# Nanobody design notes: Heavy-metal-associated domain-containing protein

The target is Heavy-metal-associated domain-containing protein from Bacteroidota bacterium; the binder is a nanobody. Both chains are numbered sequentially from their first residue.

Target sequence: MRAYIIAALFGGTGLWAQLDTIRVKSANIVCQTCRRTIIRGLSTQKGIRHVEVNVAQKTIQVVYRPDKTNPDRIRQAIARLGYDADEVPRDPAAFERLPACCKRPEAHEVGP

Starting nanobody, the first reference: QVQLQESGGGLVQAGGSLRLSCAASGQTSSIDDMGWFRQAPGKEREFVALIDFKLGITYYADSVQGRFTISRDNAETTVYLQMNSLKPEDTAVYYCAADGEDYGGNLWEAKYWGQGTQVTVSS

Predicted structure:
């Protein structure tokens, strides 16, 4: 029983080291500028292949290569952008550098 | 439509510097960001740097942070990549990429791509 046959069955990262998905809750996502910042900032990270941000649901869905990154690194990357990432609190200095519309979370919580 | 043309690639010794340019032409007013990717032989394409025109924010891959600087020309839609302290592992074809008003797109899915410029770093 040789690894070379298993390697052929495992051939190509796209067959076995597939893309994984994580969904992250981030309470301080409040506007489309937040969405743009998160998509651009995460897309720069090694192993990230696709980012979706739902502003209304305050969620970030990240498609990634598990051989290049992992959920903990992804949460830390979100926090470094100034956004809460599940249990990881945002970096306060990064948050203060965000555009003004990203620092007004109460604007989206107010009803009629 | 937008066309991107890279220039400034070449051969340089380790520890040296190069400055890449990417000039955009066509409907350039629709471009909201521009950036650089690179691909070494037998490797997958990887992100290098991005400048977001709307936010004025720059982003860098960890492997180039502190060594590379992306900037833009105020008068033209041209971006530069100043590459300092070059290493042999920086050897790659460097591609310019640009995207427009579609905030749903990812950098890996940028709408416009250049043809690439070769950077070779010798030891």
């Amino acid at each position: 029983m040789r690894a070379y046959i298993i390697a052929a069955l495992f051939g190509g990262t796209g067959l076995w080291a597939q893309l994984d998905t994580i969904r992250v809750k981030s309470a301080n996502i409040v506007c489309q500028t937040c969405r743009r910042t998160i998509i651009r900032g995460l897309s720069t990270q090694k192993g990230i292949r696709h980012v979706e941000v739902n502003v209304a649901q305050k969620t970030i869905q990240v498609v990634y290569r598990p051989d290049k990154t992992n959920p903990d690194r992804i949460r830390q990357a979100i926090a470094r952008l100034g956004y809460d990432a599940d249990e990881v609190p945002r970096d306060p200095a990064a948050f203060e550098r965000l555009p003004a519309c990203c620092k007004r979370p109460e604007a989206h919580e107010v009803g009629p | 439509q937008v066309q991107l043309q890279e220039s400034g690639g070449g051969l340089v010794q380790a520890g040296g510097s190069l400055r890449l340019s990417c000039a955009a032409s066509g409907q350039t007013s629709s471009i909201d960001d521009m950036g650089w990717f690179r691909q070494a032989p037998g490797k997958e394409r990887e992100f290098v740097a991005l400048i977001d025109f709307k936010l004025g924010i720059t982003y860098y891959a960890d492997s180039v942070q502190g060594r590379f600087t992306i900037s833009r020309d105020n008068a033209e839609t041209t971006v530069y990549l100043q590459m300092n302290s070059l290493k042999p592992e920086d050897t790659a074809v460097y591609y310019c990429a640009a995207d427009g008003e579609d905030y749903g797109g990812n950098l890996w899915e940028a709408k416009y791509w250049g043809q690439g410029t070769q950077v070779t770093v010798s030891s």

Structures and binding effects alike are computed: interfaces were generated by a model and then scored, and nothing here was measured.

## Y59R + L107A

Y59, in CDR2, packed against R40, G41 and T44 of the target, while L107, in CDR3, packed on S43. The first mutation swapped an aromatic ring for a positive charge; the second cut leucine back to a methyl group. Together they are expected to hurt binding, and the reference stayed unchanged. The model settled on no reliable placement for either new residue. A likely reason is charge: R59 would sit near the target's own R40.

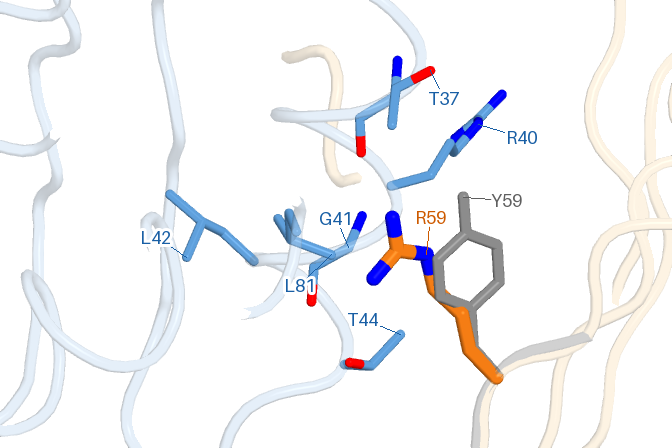
Close-up of Y59R laid onto the earlier design's pose, with the old side chain gray, the new one orange and target residues including R40, G41 and T44 blue. Only one of the repeated predictions is pictured each time, with dashes for its possible hydrogen bonds; only those that persist from model to model count as bonds in the text.

## Y59K + G104Y

This design placed lysine at 59, where the tyrosine packed on R40, G41 and T44. It also put a large ring at CDR3 position 104, where the glycine made only slight contact with the target's R35. It scores below the reference, which was kept. Neither new side chain could be placed with confidence. Lysine, too, brings a positive charge towards R40 and lacks tyrosine's ring, which probably counts against it; the share owed to G104Y is unknown.

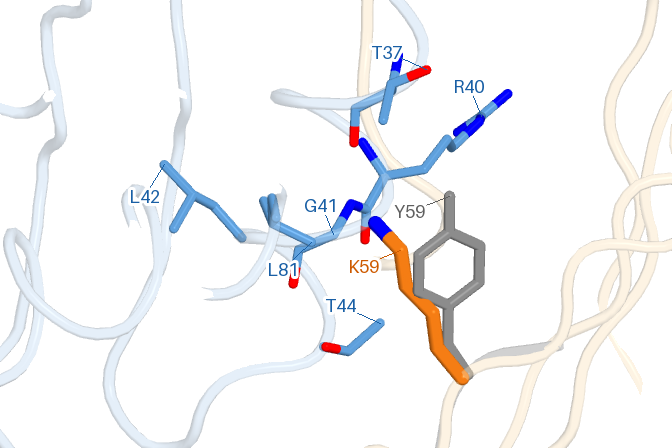
Close-up of Y59K laid onto the earlier design's pose, with target residues R40, G41 and T44 among those drawn.

## D32W + N106I

D32, in CDR1, lay lightly against R36. N106, in CDR3, did more: its side chain hydrogen-bonded to S43, H50 and the backbone of V51, and it also packed on H50. The pair is predicted to destabilize the complex, so neither mutation was carried forward. The new contacts are unresolved. Isoleucine's side chain cannot form hydrogen bonds, so losing N106's polar contacts is a plausible cost, though D32W may have contributed.

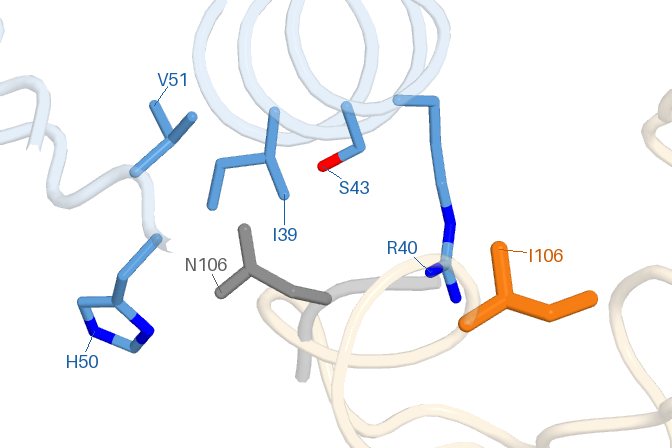
Close-up of N106I laid onto the earlier design's pose, with target residues S43, H50 and V51 among those drawn.

## Y103D + G104E + W108Q

All three mutations fell in CDR3. Y103 and G104 each made slight contact with R35, whereas the W108 side chain hydrogen-bonded to the backbone of S43 and I48. Computed binding went down, and the reference held. No trustworthy new contacts emerged. Glutamine is polar but smaller than tryptophan and has no aromatic ring, so it may not have filled the same role; the two new acids cannot be ruled out as causes.

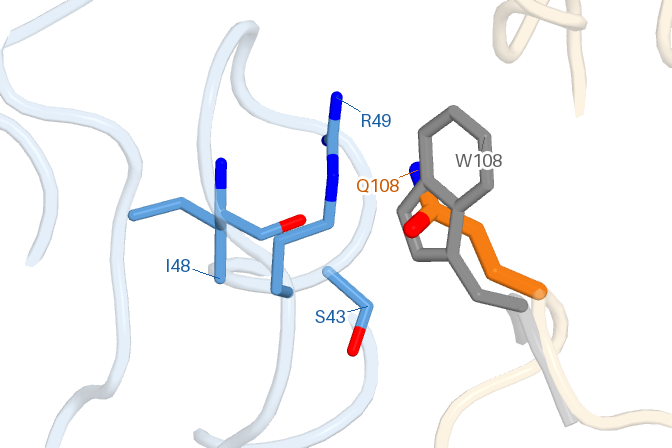
Close-up of W108Q laid onto the earlier design's pose, with target residues S43, I48 and R49.

## D33P + L50I + Y59G

In CDR1, D33 formed salt bridges with R36 and R40 and packed on R40. From CDR2, L50 packed on R40, and Y59 covered R40, G41 and T44. With all three replaced, the modelled interaction gets weaker, and the reference was left as it was. The new residues had no dependable pose. The design gave up a negative charge facing two arginines as well as a whole aromatic side chain, either of which could plausibly explain the drop.

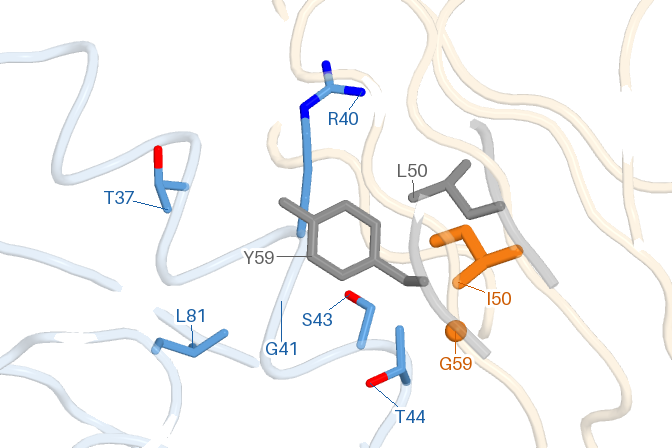
Close-up of Y59G and L50I, with target residues R40, G41 and T44 among those drawn.

## L55T + Y103D

L55, in CDR2, lightly touched T33, T37 and P99; Y103 lightly touched R35. Changing both made practically no difference to the predicted binding, and the reference was retained. T55 made light contact with T33 and R36, and D103 came near H50. Elsewhere, the salt bridge from the binder's E44 to R65 and the hydrogen bond from N106 to H50 disappeared. Since the replaced contacts were slight to begin with, a small effect is unsurprising, but the contacts don't show what offset the losses.

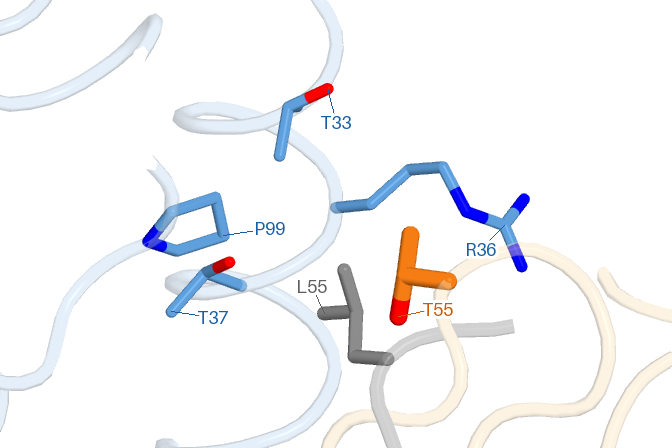
Close-up of L55T, with target residues T33, R36, T37 and P99.

## D32Q + D99G

D32 again started from a light contact with R36. D99, in CDR3, had no steady contact with the target. This design scores above the reference, so both mutations were carried forward. Q32 formed a hydrogen bond to R36 through its own backbone, while G99 stayed out of contact. Two older bonds vanished: N106 to H50, and W108 to the backbone of S43. The contacts therefore don't fully account for the gain, and the two mutations were not separated.

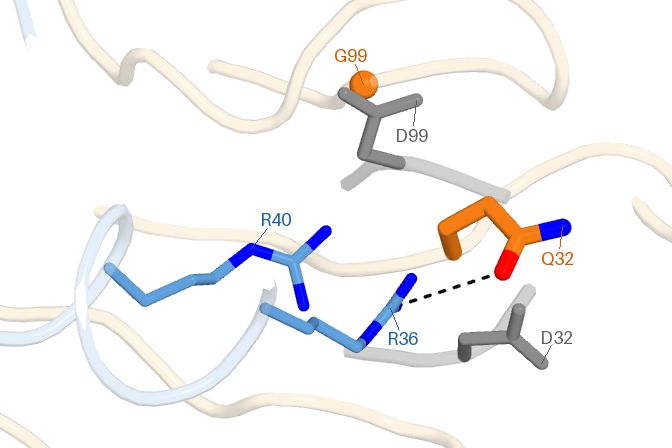
Close-up of D32Q and D99G, with target residues R36 and R40.

## K54V + W108R

K54, in CDR2, made slight contact with R36. W108 now only grazed S43, I48 and R49. Valine removed a positive charge at 54, and arginine introduced one at 108. This design is expected to hurt binding badly, and the reference stayed with D32Q + D99G. Neither residue was placed reliably, so the contacts offer no explanation for so large a fall.

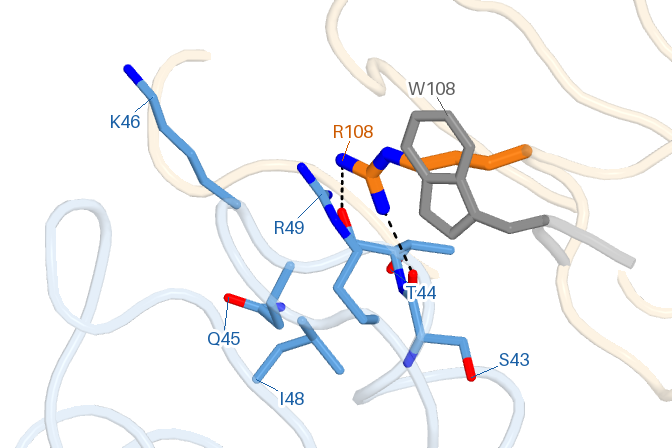
Close-up of W108R, with target residues S43, T44, Q45, K46, I48 and R49.

## K54P + G105F

K54 still lay lightly against R36, and G105, in CDR3, lightly touched I39, R40 and S43. Proline and phenylalanine took their places. The pair is predicted to destabilize the complex, and the reference did not change. No confident contacts were available for either new side chain. Phenylalanine is far larger than glycine, so crowding beside I39, R40 and S43 is a reasonable suspicion, although K54P could equally be at fault.

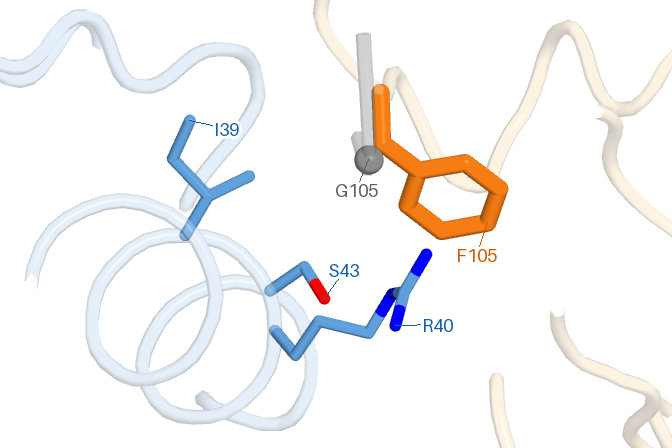
Close-up of G105F laid onto the earlier design's pose, with target residues I39, R40 and S43.

## K54V + L107F + W108R

This design combined K54V and W108R with a third mutation, L107F. The starting contacts were K54 lightly on R36, L107 packed on S43, and W108 lightly on S43, I48 and R49. Computed binding went up by a large margin, and all three mutations joined the reference.

The side chain of R108 hydrogen-bonded to the backbone of S43, T44, Q45 and I48. V54 packed on R36, as did L55, and D52 packed on both R36 and R40. Arginine's long, polar side chain probably suits that stretch of exposed backbone. Without L107F, the same pair had been predicted to do far worse, so phenylalanine mattered in this setting. Yet F107 touched S43 and T44 only lightly, and the contacts don't reveal how it helped.

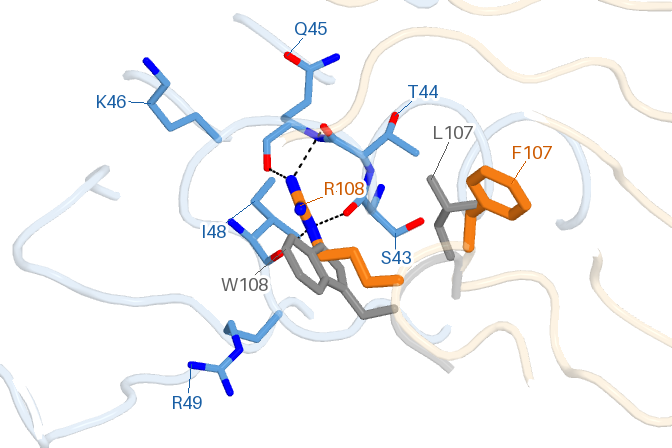
Close-up of W108R and L107F, with target residues S43, T44, Q45, K46, I48 and R49.

## R108A + E109D

R108 held the backbone of S43, T44, Q45 and I48, and its neighbour E109 hydrogen-bonded to H50. Alanine and the shorter acid aspartate replaced them. The modelled interaction gets much weaker, leaving the reference in place. Neither new residue kept a steady contact. D33 no longer packed on R40, nor N106 on S43, though Y103 gained a hydrogen bond to R40. Both replacements are smaller, and lost reach is the likely problem.

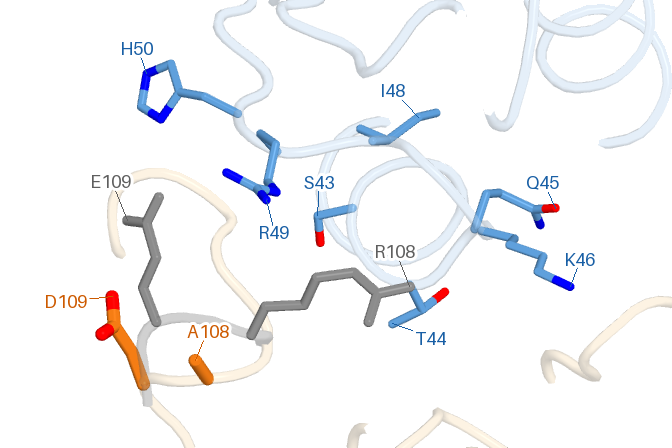
Close-up of R108A and E109D, with target residues S43, T44, Q45, K46, I48, R49 and H50.

## L50P + L55V + Y103F

L50 packed on R40, L55 packed on R36, and Y103 made slight contact with R40. The new residues were all nonpolar. This design scores far below the reference, which remained unchanged. The model gave no sure position for any of the three. Proline and valine are both smaller than leucine, so reduced cover over the two arginines may be part of the reason; Y103F cannot be excluded.

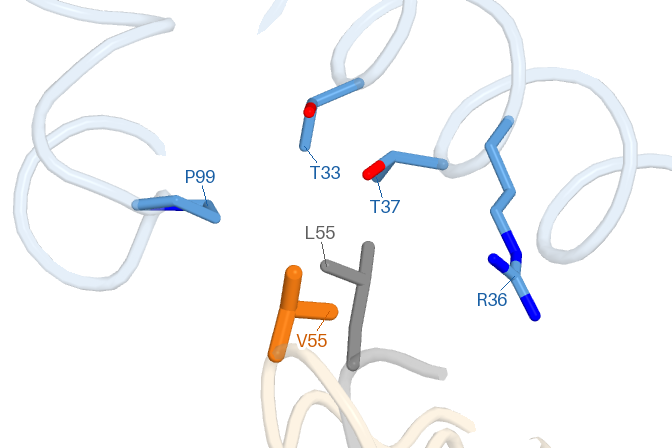
Close-up of L55V, with target residues T33, R36, T37 and P99.

## Y103S + R108Y + K111E

Y103 had a light contact with R40, R108 had its four backbone partners, and K111 had no steady contact. With all three changed, a severe loss of binding is predicted, and none was adopted. S103 still brushed R40, and E111 remained out of contact. Y108 packed on T44, Q45 and K46 but formed no hydrogen bonds to the backbone. Around it, E44's salt bridge moved from R65 to K68, and L50's packing shifted from R40 to T44. I57 packed on T37, while D33 lost its packing on R40. Tyrosine's ring evidently found a surface, but probably could not replace arginine's polar contacts.

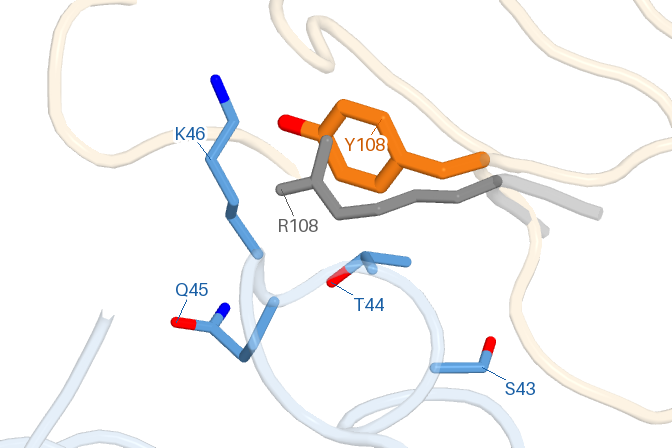
Close-up of R108Y, with the old binder laid onto the new pose and target residues S43, T44, Q45 and K46.

## V54F + Y103K + R108P

V54 packed on R36, Y103 lay lightly on R40, and R108 held the four backbone positions. The combination is predicted to destabilize the complex strongly, so the reference stood. No reliable new contacts could be read. Proline's side chain has no polar group with which to replace arginine's hydrogen bonds, which likely contributed; V54F and Y103K remain possible contributors.

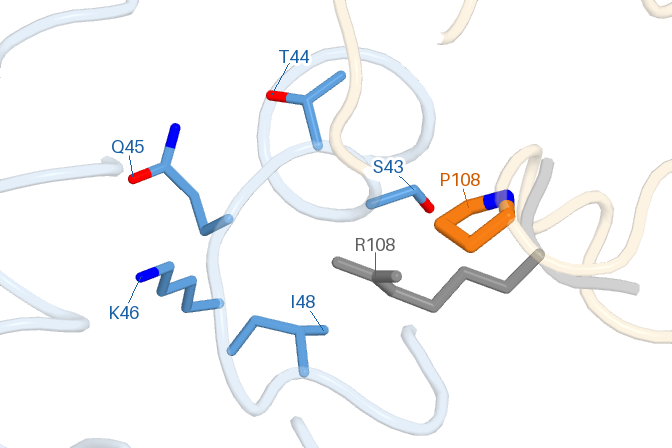
Close-up of R108P, with target residues S43, T44, Q45, K46 and I48.

## Q32D + R108E

Q32 hydrogen-bonded to R36, and R108 held the backbone of S43, T44, Q45 and I48. Here both positions received acids, which restored the original aspartate at 32. Computed binding went down sharply, and the reference was kept. D32 only skimmed R36, and E108 had no steady contact. E44 lost its salt bridge to R65 and D52 its packing on R36 and R40, although Y103 now packed on R40. Glutamate is shorter than arginine and opposite in charge, a probable reason the backbone contacts were not recovered.

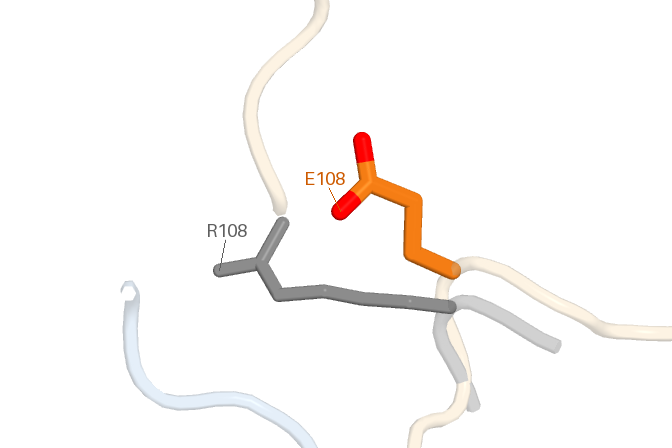
Close-up of R108E, with the old binder laid onto the new pose and no target residue close enough to be drawn.

## D52V + Y59N

D52 both packed on and formed salt bridges with R36 and R40. Y59 packed on R40 and G41. Valine and asparagine are expected to hurt binding greatly in their place, and the reference was not updated. Their contacts could not be established. Valine carries no charge to pair with the two arginines, so the loss of D52 is a likely cause, with the loss of tyrosine's ring another candidate.

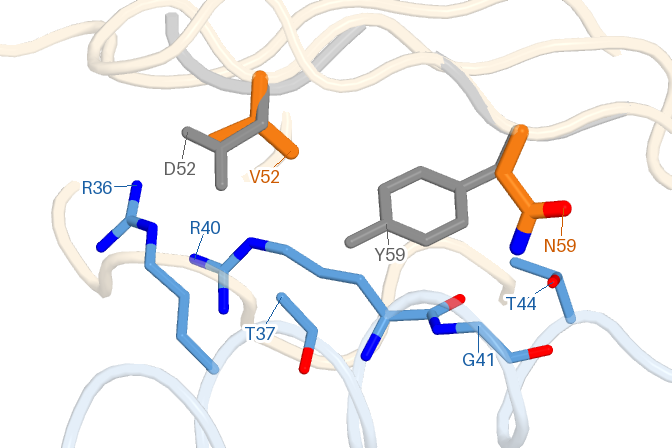
Close-up of Y59N and D52V laid onto the earlier design's pose, with target residues R36, R40 and G41 among those drawn.

## L55N + F107E + R108H

L55 packed on R36, F107 lightly touched S43 and T44, and R108 held its four backbone partners. The triple mutant scores far below the reference, and nothing was carried forward. N55 made only slight contact with T33, E107 had no steady contact, and H108 packed on R49 instead of holding the backbone. E101 gained a backbone hydrogen bond to R40, and N106's side chain one to the backbone of R49. Against that, the E44–R65 salt bridge, D52's packing on R36 and N106's packing on H50 were lost. Histidine is shorter than arginine, which may explain the missing backbone contacts.

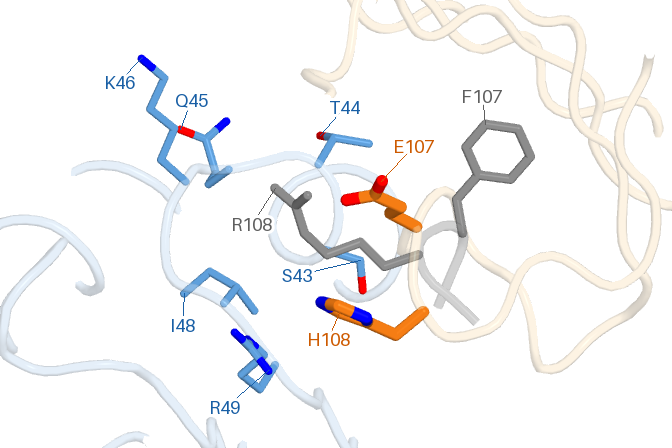
Close-up of R108H and F107E, with target residues S43, T44, Q45, K46, I48 and R49.

## L50E + Y59H + R108H

L50 packed on R40, Y59 packed on R40 and G41, and R108 bound the four backbone positions. The modelled interaction gets far weaker with these replacements, and the reference again stayed put. No new contact was placed confidently. An acid near R40 might look favorable on charge alone, but it came at the cost of leucine's nonpolar surface. The shorter histidine at 108 is another probable handicap, and the effects cannot be separated.

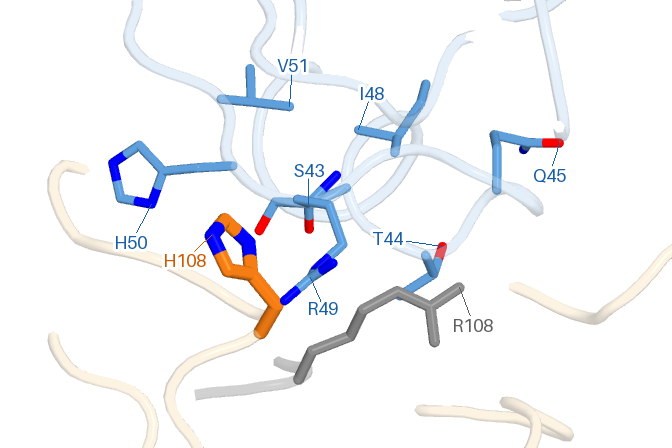
Close-up of R108H laid onto the earlier design's pose, with target residues S43, T44, Q45, I48, R49, H50 and V51.

## The final design

The best-scoring design carries D32Q, K54V, D99G, L107F and W108R. Relative to the starting nanobody, its predicted binding is much stronger.

Final nanobody: QVQLQESGGGLVQAGGSLRLSCAASGQTSSIQDMGWFRQAPGKEREFVALIDFVLGITYYADSVQGRFTISRDNAETTVYLQMNSLKPEDTAVYYCAAGGEDYGGNFREAKYWGQGTQVTVSS

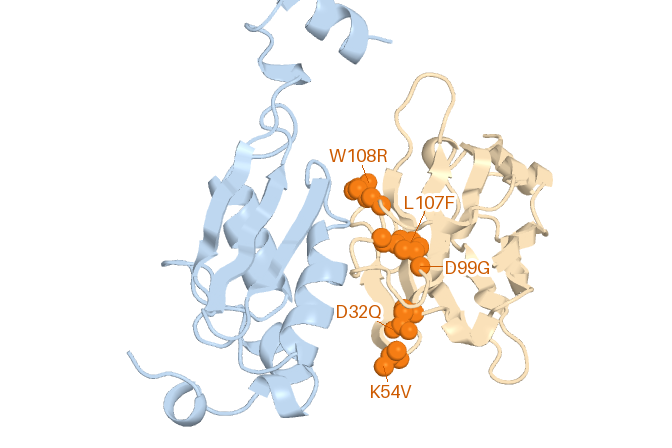
The whole final complex, with the target pale blue, the binder pale orange and the side chains that differ from the start shown as orange spheres.

## What this target wants from a binder

The predictions favor acids and compact nonpolar side chains around the target's R36 and R40. D33 and D52 supply the charge; designs that lost either one scored worse, though always with other changes. L50, V54 and L55 supply nonpolar cover. Isoleucine, proline and glutamate at 50 all appeared in weaker designs, while L55T came in a design that scored about the same.

Tyrosine is the best-supported choice at 59. Arginine, lysine, glycine, asparagine and histidine there all accompanied losses, so an uncharged aromatic ring looks preferable beside R40 and G41.

At 108, the predictions favor arginine, which reaches the backbone from S43 to I48. Once it was in place, designs with alanine, tyrosine, proline, glutamate or histidine there all fell far behind. Arginine needs the right neighbours, however: with V54, it paid off only when F107 was also present.

N106 and E109 add polar contacts around H50 and are worth keeping, though each was tested only once and in company. Glutamine at 32 belongs to the best design, but its separate value is unproven. The predictions advise against extra positive charge at 59, large side chains in place of G104 or G105, and giving up R108's backbone contacts for packing alone.